This site, on a nuclear transport factor 2 family protein from Hyphomicrobiales, mixes nonpolar and aromatic side chains with amides and a carboxylate. A binder must cover the oily patches while compensating the polar groups for any water it displaces.

Target sequence: MALRDIWADYESAWAQTDPNKRSDALRRTLDGTFVYVDPNIRTEGHEQLSQYIGELQKNIPGMRVITRSFAEHHGSCLVNWTLEDGQDNAVAAGVTCGECGANGLLLKASVFYGSPAS

Starting nanobody (VHH): QVQLVESGGGLVQAGGSLRLSCAASGSITYIISMGWYRQAPGKERELVAAIKNNGDTEYADSVKGRFTISRDNAKNTVYLQMNSLKPEDTAVYYCNFYALLLEGNKIKFEDYWGKGTPVTVSS

Predicted starting complex, target first:
């Protein structure tokens, strides 16, 4: 499975409001040691991230992460994204650097808010 | 440097109506919810009504059916229509915006509060 496909599946968890289905999506895409980092929080594993996503969803009904551009090389990806609510209002934008392990599961996502310099 | 400006409070007879409004001055990246709280003398501040961007509303049990919250997204303004007012509704009413702010490279979730507008319902 290509890194883009694994990443897309991981991103779908950010829109999943059922905690069980969200956890399933995270378990099938993330290594057990997965680290998520943004300016506000650092999580380890599936369960801390699933809880964080759930808290964001309470504040942003219909939340979705939308990939705007995707580049990859040697198991790393650089993803430009927007975060939208269920009414297609822009909430935030950012860039994530993702790392994939030899087992085809994501090892790390490092998130920065804002657009890269253009 | 967001400021909330409330209006519409005052003195009204029981059974009467008032319409509160509250508008934000300054720039807010994303408003998560808008709402009204109230505080009567000697009591804790309590939620009266809240409305999210998607239109979802929440009301205190004591005001359901009498009060209606609404918003004007273009003006970042929240309204509270208060009908069938009772002396028990006497309080200072506070506007609240819960918002996401982008500050440097960080996102912050912040509550903004108005200064309050007094409502007195005479019997």
């Amino acid at each position: 499975m290509a890194l883009r496909d694994i990443w897309a599946d991981y991103e779908s968890a950010w829109a999943q409001t059922d905690p069980n289905k969200r956890s399933d999506a995270l378990r099938r895409t993330l290594d057990g040691t997965f680290v998520y980092v943004d300016p506000n929080i650092r999580t380890e594993g599936h369960e801390q991230l699933s809880q964080y996503i759930g808290e964001l969803q309470k504040n942003i009904p219909g939340m979705r992460v939308i990939t705007r551009s995707f580049a990859e090389h040697h198991g790393s990806c650089l993803v430009n994204w927007t975060l939208e609510d269920g009414q297609d209002n822009a909430v935030a934008a950012g860039v994530t650097c993702g790392e994939c392990g030899a087992n085809g599961l994501l090892l790390k996502a490092s998130v920065f808010y804002g657009s890269p310099a253009s | 440097q967001v400021q909330l400006v409330e209006s519409g409070g005052g003195l009204v007879q029981a059974g009467g109506s008032l319409r509160l409004s509250c508008a934000a001055s300054g720039s807010i990246t994303y408003i998560i919810s808008m709402g009204w709280y109230r505080q009567a003398p000697g009591k804790e501040r309590e939620l009266v009504a809240a409305i999210k961007n998607n239109g979802d509303t929440e009301y205190a049990d004591s005001v359901k059916g009498r009060f209606t919250i609404s918003r004007d997204n273009a003006k970042n303004t929240v309204y509270l229509q208060m009908n069938s007012l009772k002396p028990e509704d006497t309080a200072v009413y506070y506007c609240n915006f819960y918002a996401l702010l982008l500050e440097g490279n960080k996102i912050k979730f912040e509550d903004y509060w108005g200064k309050g507008t007094p409502v007195t319902v005479s019997s």

Numbering runs sequentially along each chain, not by an antibody scheme. Every binding outcome here is computed from predicted structures, and nothing is measured.

At the start, the binder's CDR1 places Tyr30 against target Asp85 and Val91, and Ile32 against Asn59. In CDR3, Lys106, Ile107 and Phe109 meet target Pro39, Tyr113 and Leu56, respectively. Each variant is compared with the parent sequence, the best design up to that point.

## Variant 1

Y30F, in CDR1, is predicted to be harmful. The parent's Tyr30 hydrogen-bonds to target Asp85 and packs against Asp85 and Val91. Phenylalanine keeps the ring but lacks the hydroxyl, and the variant cannot be placed confidently, suggesting that the bond to Asp85 matters.

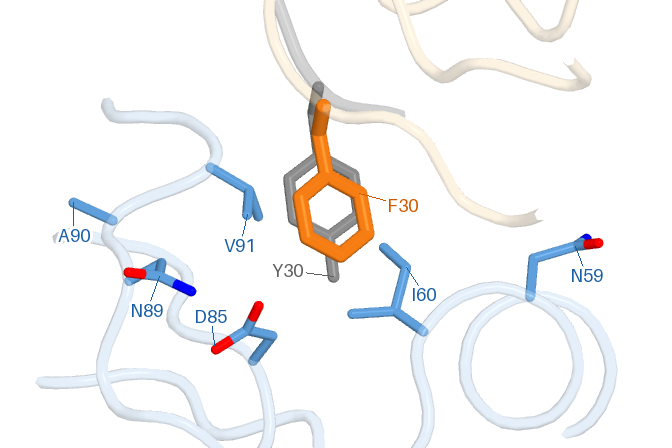
Y30F near target Asp85 and Val91, with the old side chain gray, the new one orange and target residues blue. Dashes in these pictures mark polar contacts in a single prediction; a bond that most other predictions lack is treated as absent in the text.

## Variant 2

With Y30W, predicted affinity is lower. No reliable pose emerges. Tryptophan can donate a hydrogen bond, but its bulkier ring probably cannot present the donor to target Asp85 as tyrosine does.

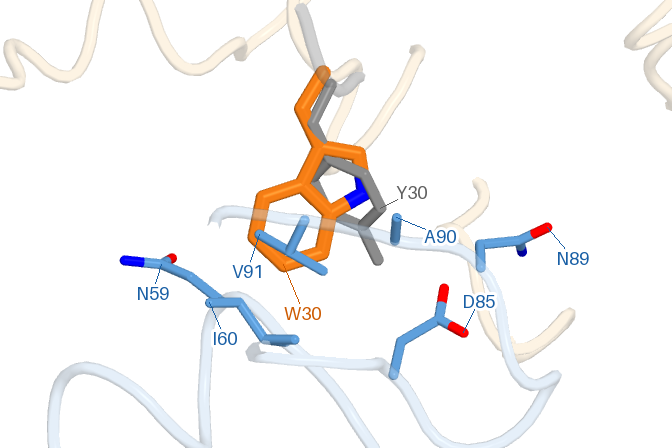
Y30W laid onto the parent's pose, near target Asp85 and Val91.

## Variant 3

N105G, in CDR3, is predicted to be harmless, with no clear gain. Asparagine and glycine both only graze target Pro39 and Tyr113, so there is apparently little to lose. The parent sequence stays.

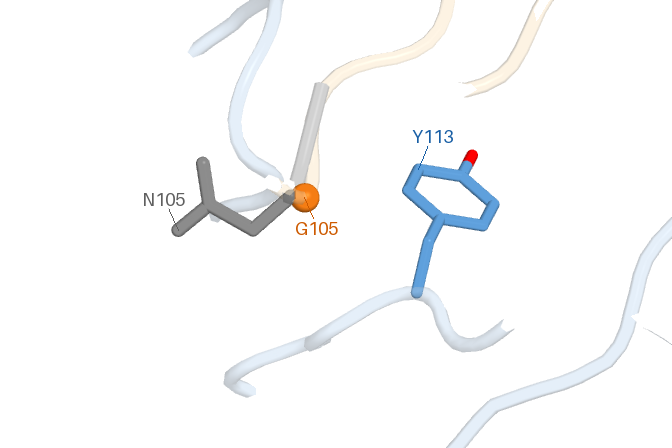
N105G beside target Tyr113.

## Variant 4

Y30T/N105F is expected to hurt. The modelled pose is uncertain. Threonine is probably too short to replace Tyr30 against target Asp85 and Val91, but the ring added at binder position 105 may also contribute.

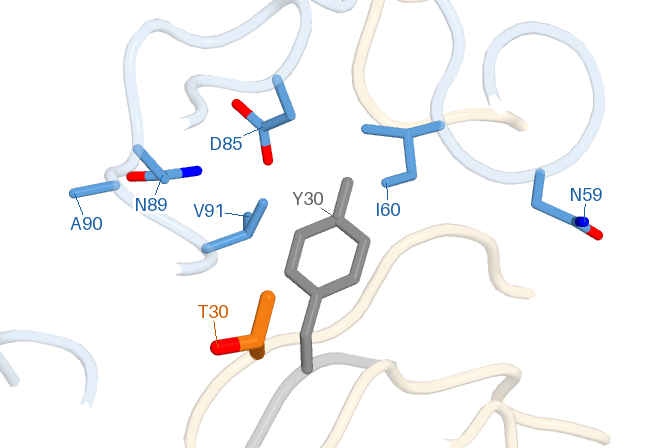
Y30T near target Asp85 and Val91.

## Variant 5

I32V/L100V, spanning CDR1 and CDR3, leaves predicted affinity about the same. In the parent, Ile32 rests on target Asn59 and Leu100 only brushes Val91. Both substitutions shorten a nonpolar side chain, but without a trustworthy pose, contacts cannot explain the result. Neither is kept.

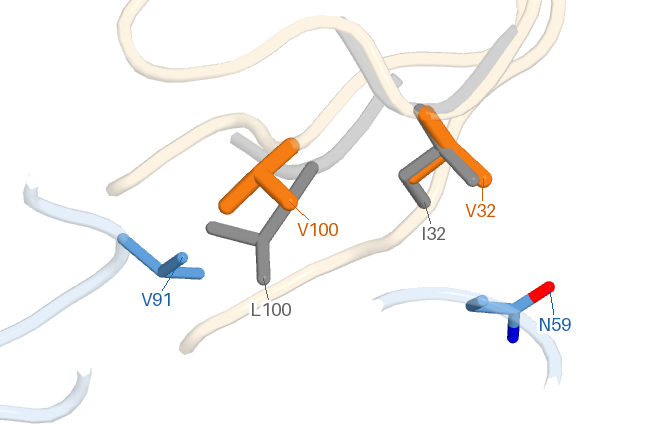
I32V/L100V near target Asn59 and Val91.

## Variant 6

T29N/I32N, both in CDR1, is predicted to bind better. Binder residue 29 stays peripheral, skimming target Ala90 as well as Val91. Asn32 replaces isoleucine's packing on target Asn59 with a hydrogen bond to that residue's backbone.

Elsewhere, binder Tyr98 gains packing and a hydrogen bond with Asn59, binder Asn54 meets target Gln87, and Phe109 leaves Leu56. A polar partner plausibly suits Asn59 better, though neither substitution is tested alone. Both enter the parent sequence.

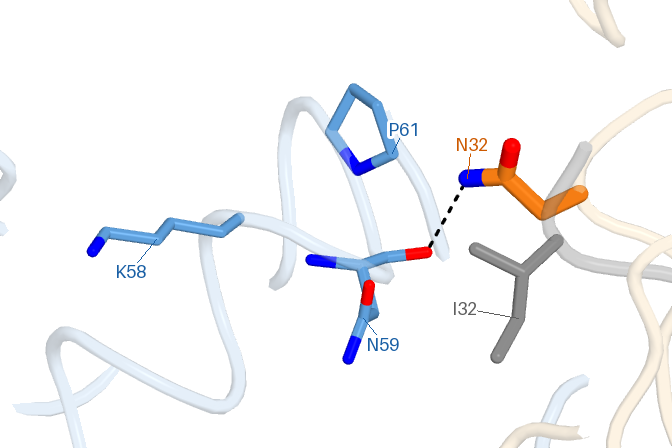
I32N near target Lys58, Asn59 and Pro61.

## Variant 7

F109L, in CDR3, is predicted to be very harmful. In the current parent, Phe109 lies against target Asn59 and Ile60. Leucine is also hydrophobic, yet yields no dependable pose, which suggests a need for the broad, flat ring.

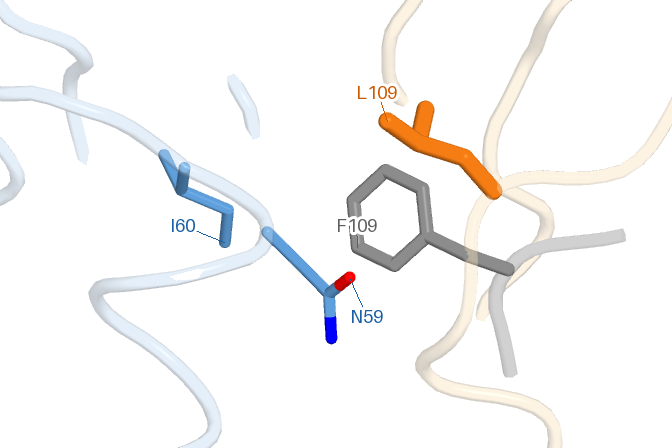
F109L beside target Asn59 and Ile60.

## Variant 8

Predicted affinity is much lower for N29L/Y30V. The parent's Asn29 hardly reaches the target, whereas Tyr30 bonds to Asp85 and packs on Ile60, Asp85 and Val91. The variant's placement is unresolved. Losing tyrosine is the likelier cause, although Leu29 may share the blame.

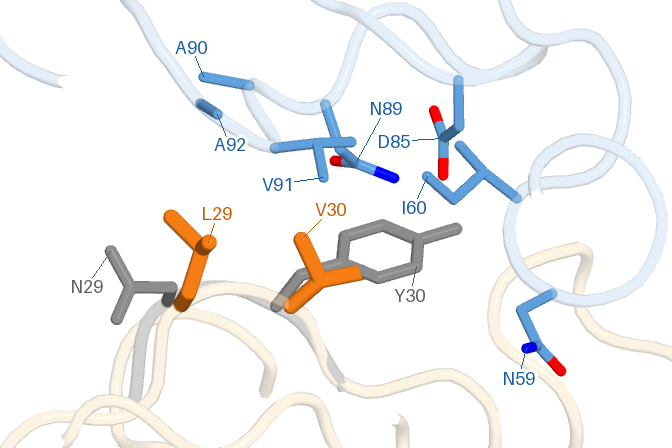
N29L/Y30V laid onto the parent's pose, near target Ile60, Asp85 and Val91.

## Variant 9

N105Q is expected to help. The parent's Asn105 packs only on target Pro39. Glutamine keeps that contact, adds Phe112 and Tyr113, and hydrogen-bonds to the Tyr113 backbone. The extra methylene seems to bring the amide within reach of the target strand. Gln105 is carried forward.

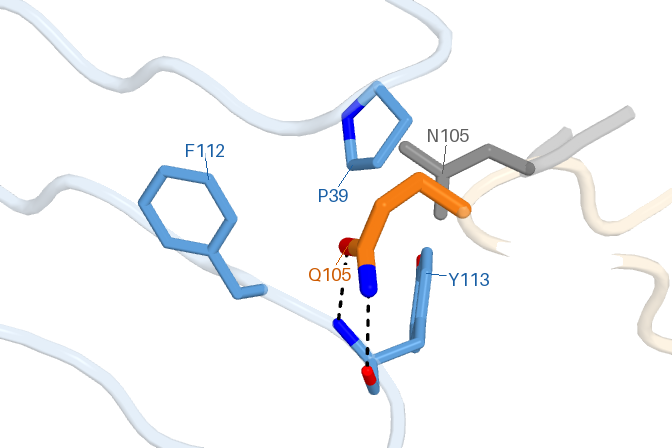
N105Q among target Pro39, Phe112 and Tyr113.

## Variant 10

The F109A variant is predicted to bind far worse. Alanine removes the ring that covers target Asn59 and Ile60, and the model settles on no convincing pose. As with leucine, lost packing is a likely explanation.

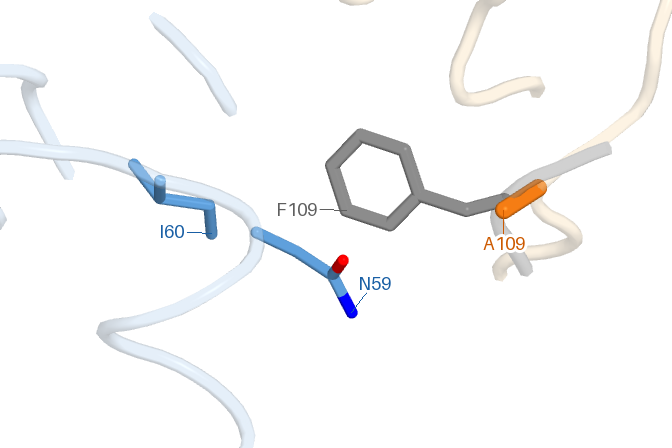
F109A beside target Asn59 and Ile60.

## Variant 11

I107N, in CDR3, is predicted to be harmful. The parent's Ile107 packs on target Tyr113 and forms a backbone hydrogen bond with Asn40. Asparagine retains both, packs on Asn40 too, and adds hydrogen bonds to Asn40 and Tyr113, while binder Gln105 loses its packing on Tyr113.

The new bonds may not repay the cost of taking an amide out of water and giving up a nonpolar neighbor for the tyrosine ring.

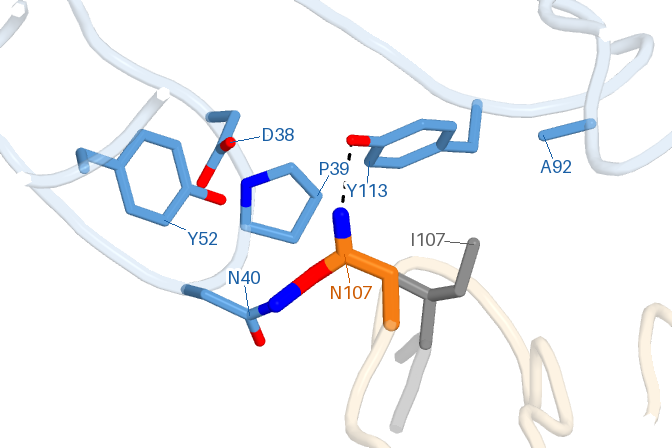
I107N near target Pro39, Asn40 and Tyr113.

## Variant 12

Q105F is expected to hurt considerably. Phenylalanine keeps the contact with target Pro39 but loses the packing on Phe112 and Tyr113 and the backbone hydrogen bond. Binder Lys106 gains contact with Pro39, evidently too little to compensate. A rigid ring appears unable to follow glutamine's path to the strand.

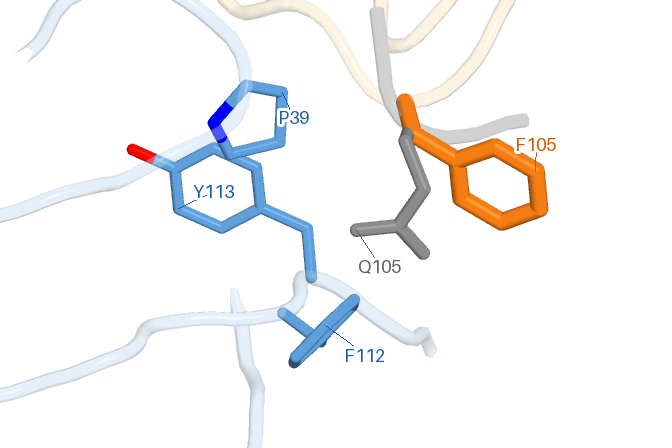
Q105F near target Pro39, Phe112 and Tyr113.

## Variant 13

With I107R, predicted affinity falls sharply. No pose is credible enough to read contacts from. A long, charged side chain probably fits poorly where isoleucine rests on target Tyr113, consistent with the setback from polar asparagine.

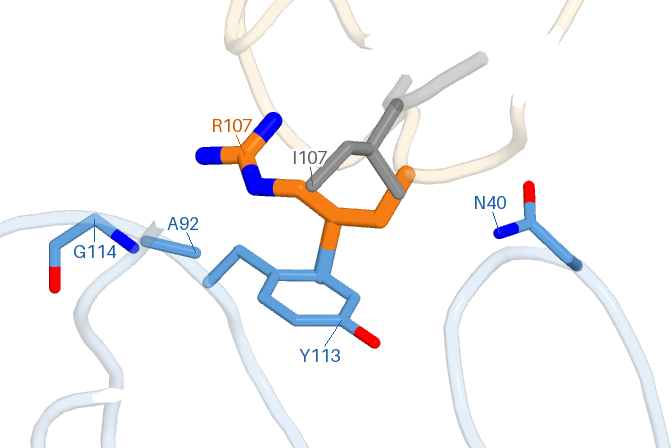
I107R near target Asn40, Ala92 and Tyr113.

## Variant 14

Q105G is predicted to bind worse. Glycine gives up glutamine's packing and hydrogen bond, remaining only marginally near target Pro39 and Tyr113, while binder Lys106 again meets Pro39. Glycine was neutral in place of asparagine, presumably because that parent had so little contact here.

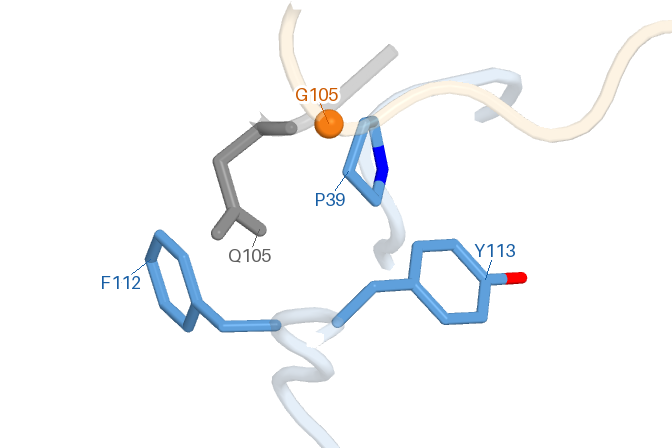
Q105G near target Pro39, Phe112 and Tyr113.

## Variant 15

For F109Y, predicted affinity is far lower. The ring survives, yet the pose becomes unreliable. The added hydroxyl may crowd the fit at target Asn59 and Ile60 or be buried without a partner; there are no contacts to settle which.

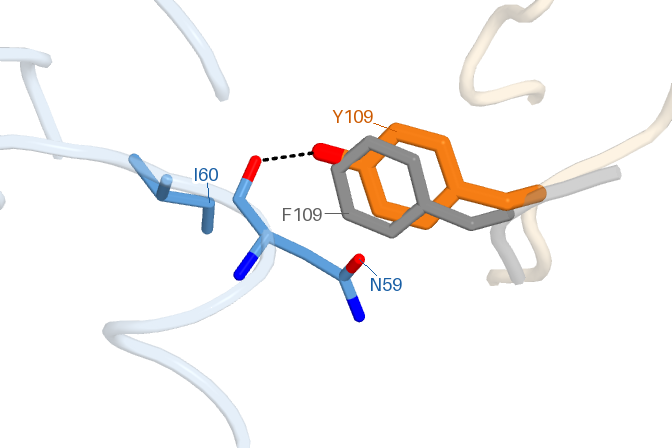
F109Y beside target Asn59 and Ile60.

## Variant 16

L102I, in CDR3, is predicted to be helpful. Leucine packs on target Tyr113, while isoleucine covers Ala92 as well, and binder Ile107 gains packing on Pro39. Branching closer to the backbone may fit these strands more snugly. The substitution is kept.

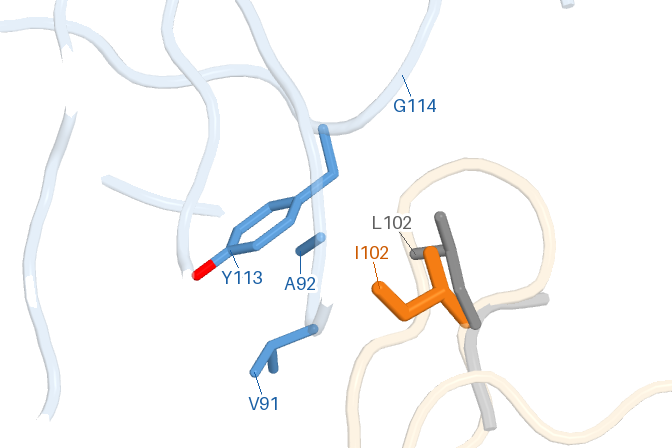
L102I near target Ala92 and Tyr113.

## The resulting design

The best design carries T29N/I32N/L102I/N105Q. It is predicted to bind far better than the starting nanobody, with moderate confidence in the modelled interface.

Final sequence: QVQLVESGGGLVQAGGSLRLSCAASGSINYINSMGWYRQAPGKERELVAAIKNNGDTEYADSVKGRFTISRDNAKNTVYLQMNSLKPEDTAVYYCNFYALLIEGQKIKFEDYWGKGTPVTVSS

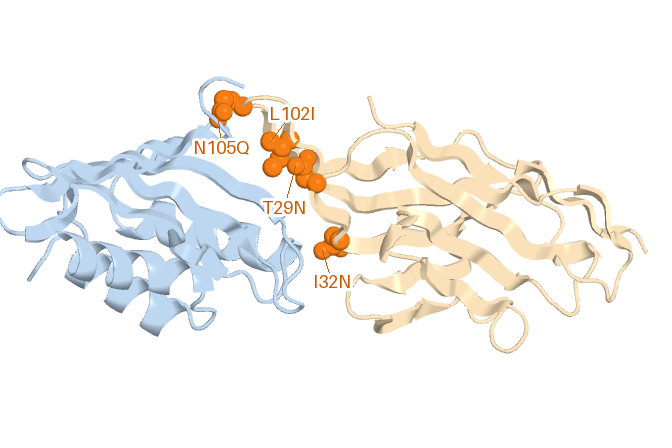
The final complex, with the target pale blue, the binder pale orange and side chains that differ from the start as orange spheres.

## What the target wants

Around target Asp85, Ile60 and Val91, the predictions favor tyrosine at binder position 30, combining ring packing with a hydrogen bond to Asp85, which binder Asn53 also bonds to. At target Asn59, they favor hydrogen-bonding partners, Asn32 and Tyr98, although the evidence for Asn32 comes from a paired substitution. Beside these, position 109 does best with phenylalanine against Asn59 and Ile60.

Around target Pro39, Ala92 and Tyr113, the predictions favor branched nonpolar isoleucines at binder positions 102 and 107, with the latter's backbone bonded to Asn40. Position 105 is best served by glutamine, long and flexible enough to bond to the Tyr113 backbone.

The predictions argue against replacing Tyr30, even with another aromatic, against shrinking Phe109 or adding a hydroxyl to it, and against trading Gln105 for a ring or glycine. They also disfavor polar or charged side chains at 107, even one that adds hydrogen bonds.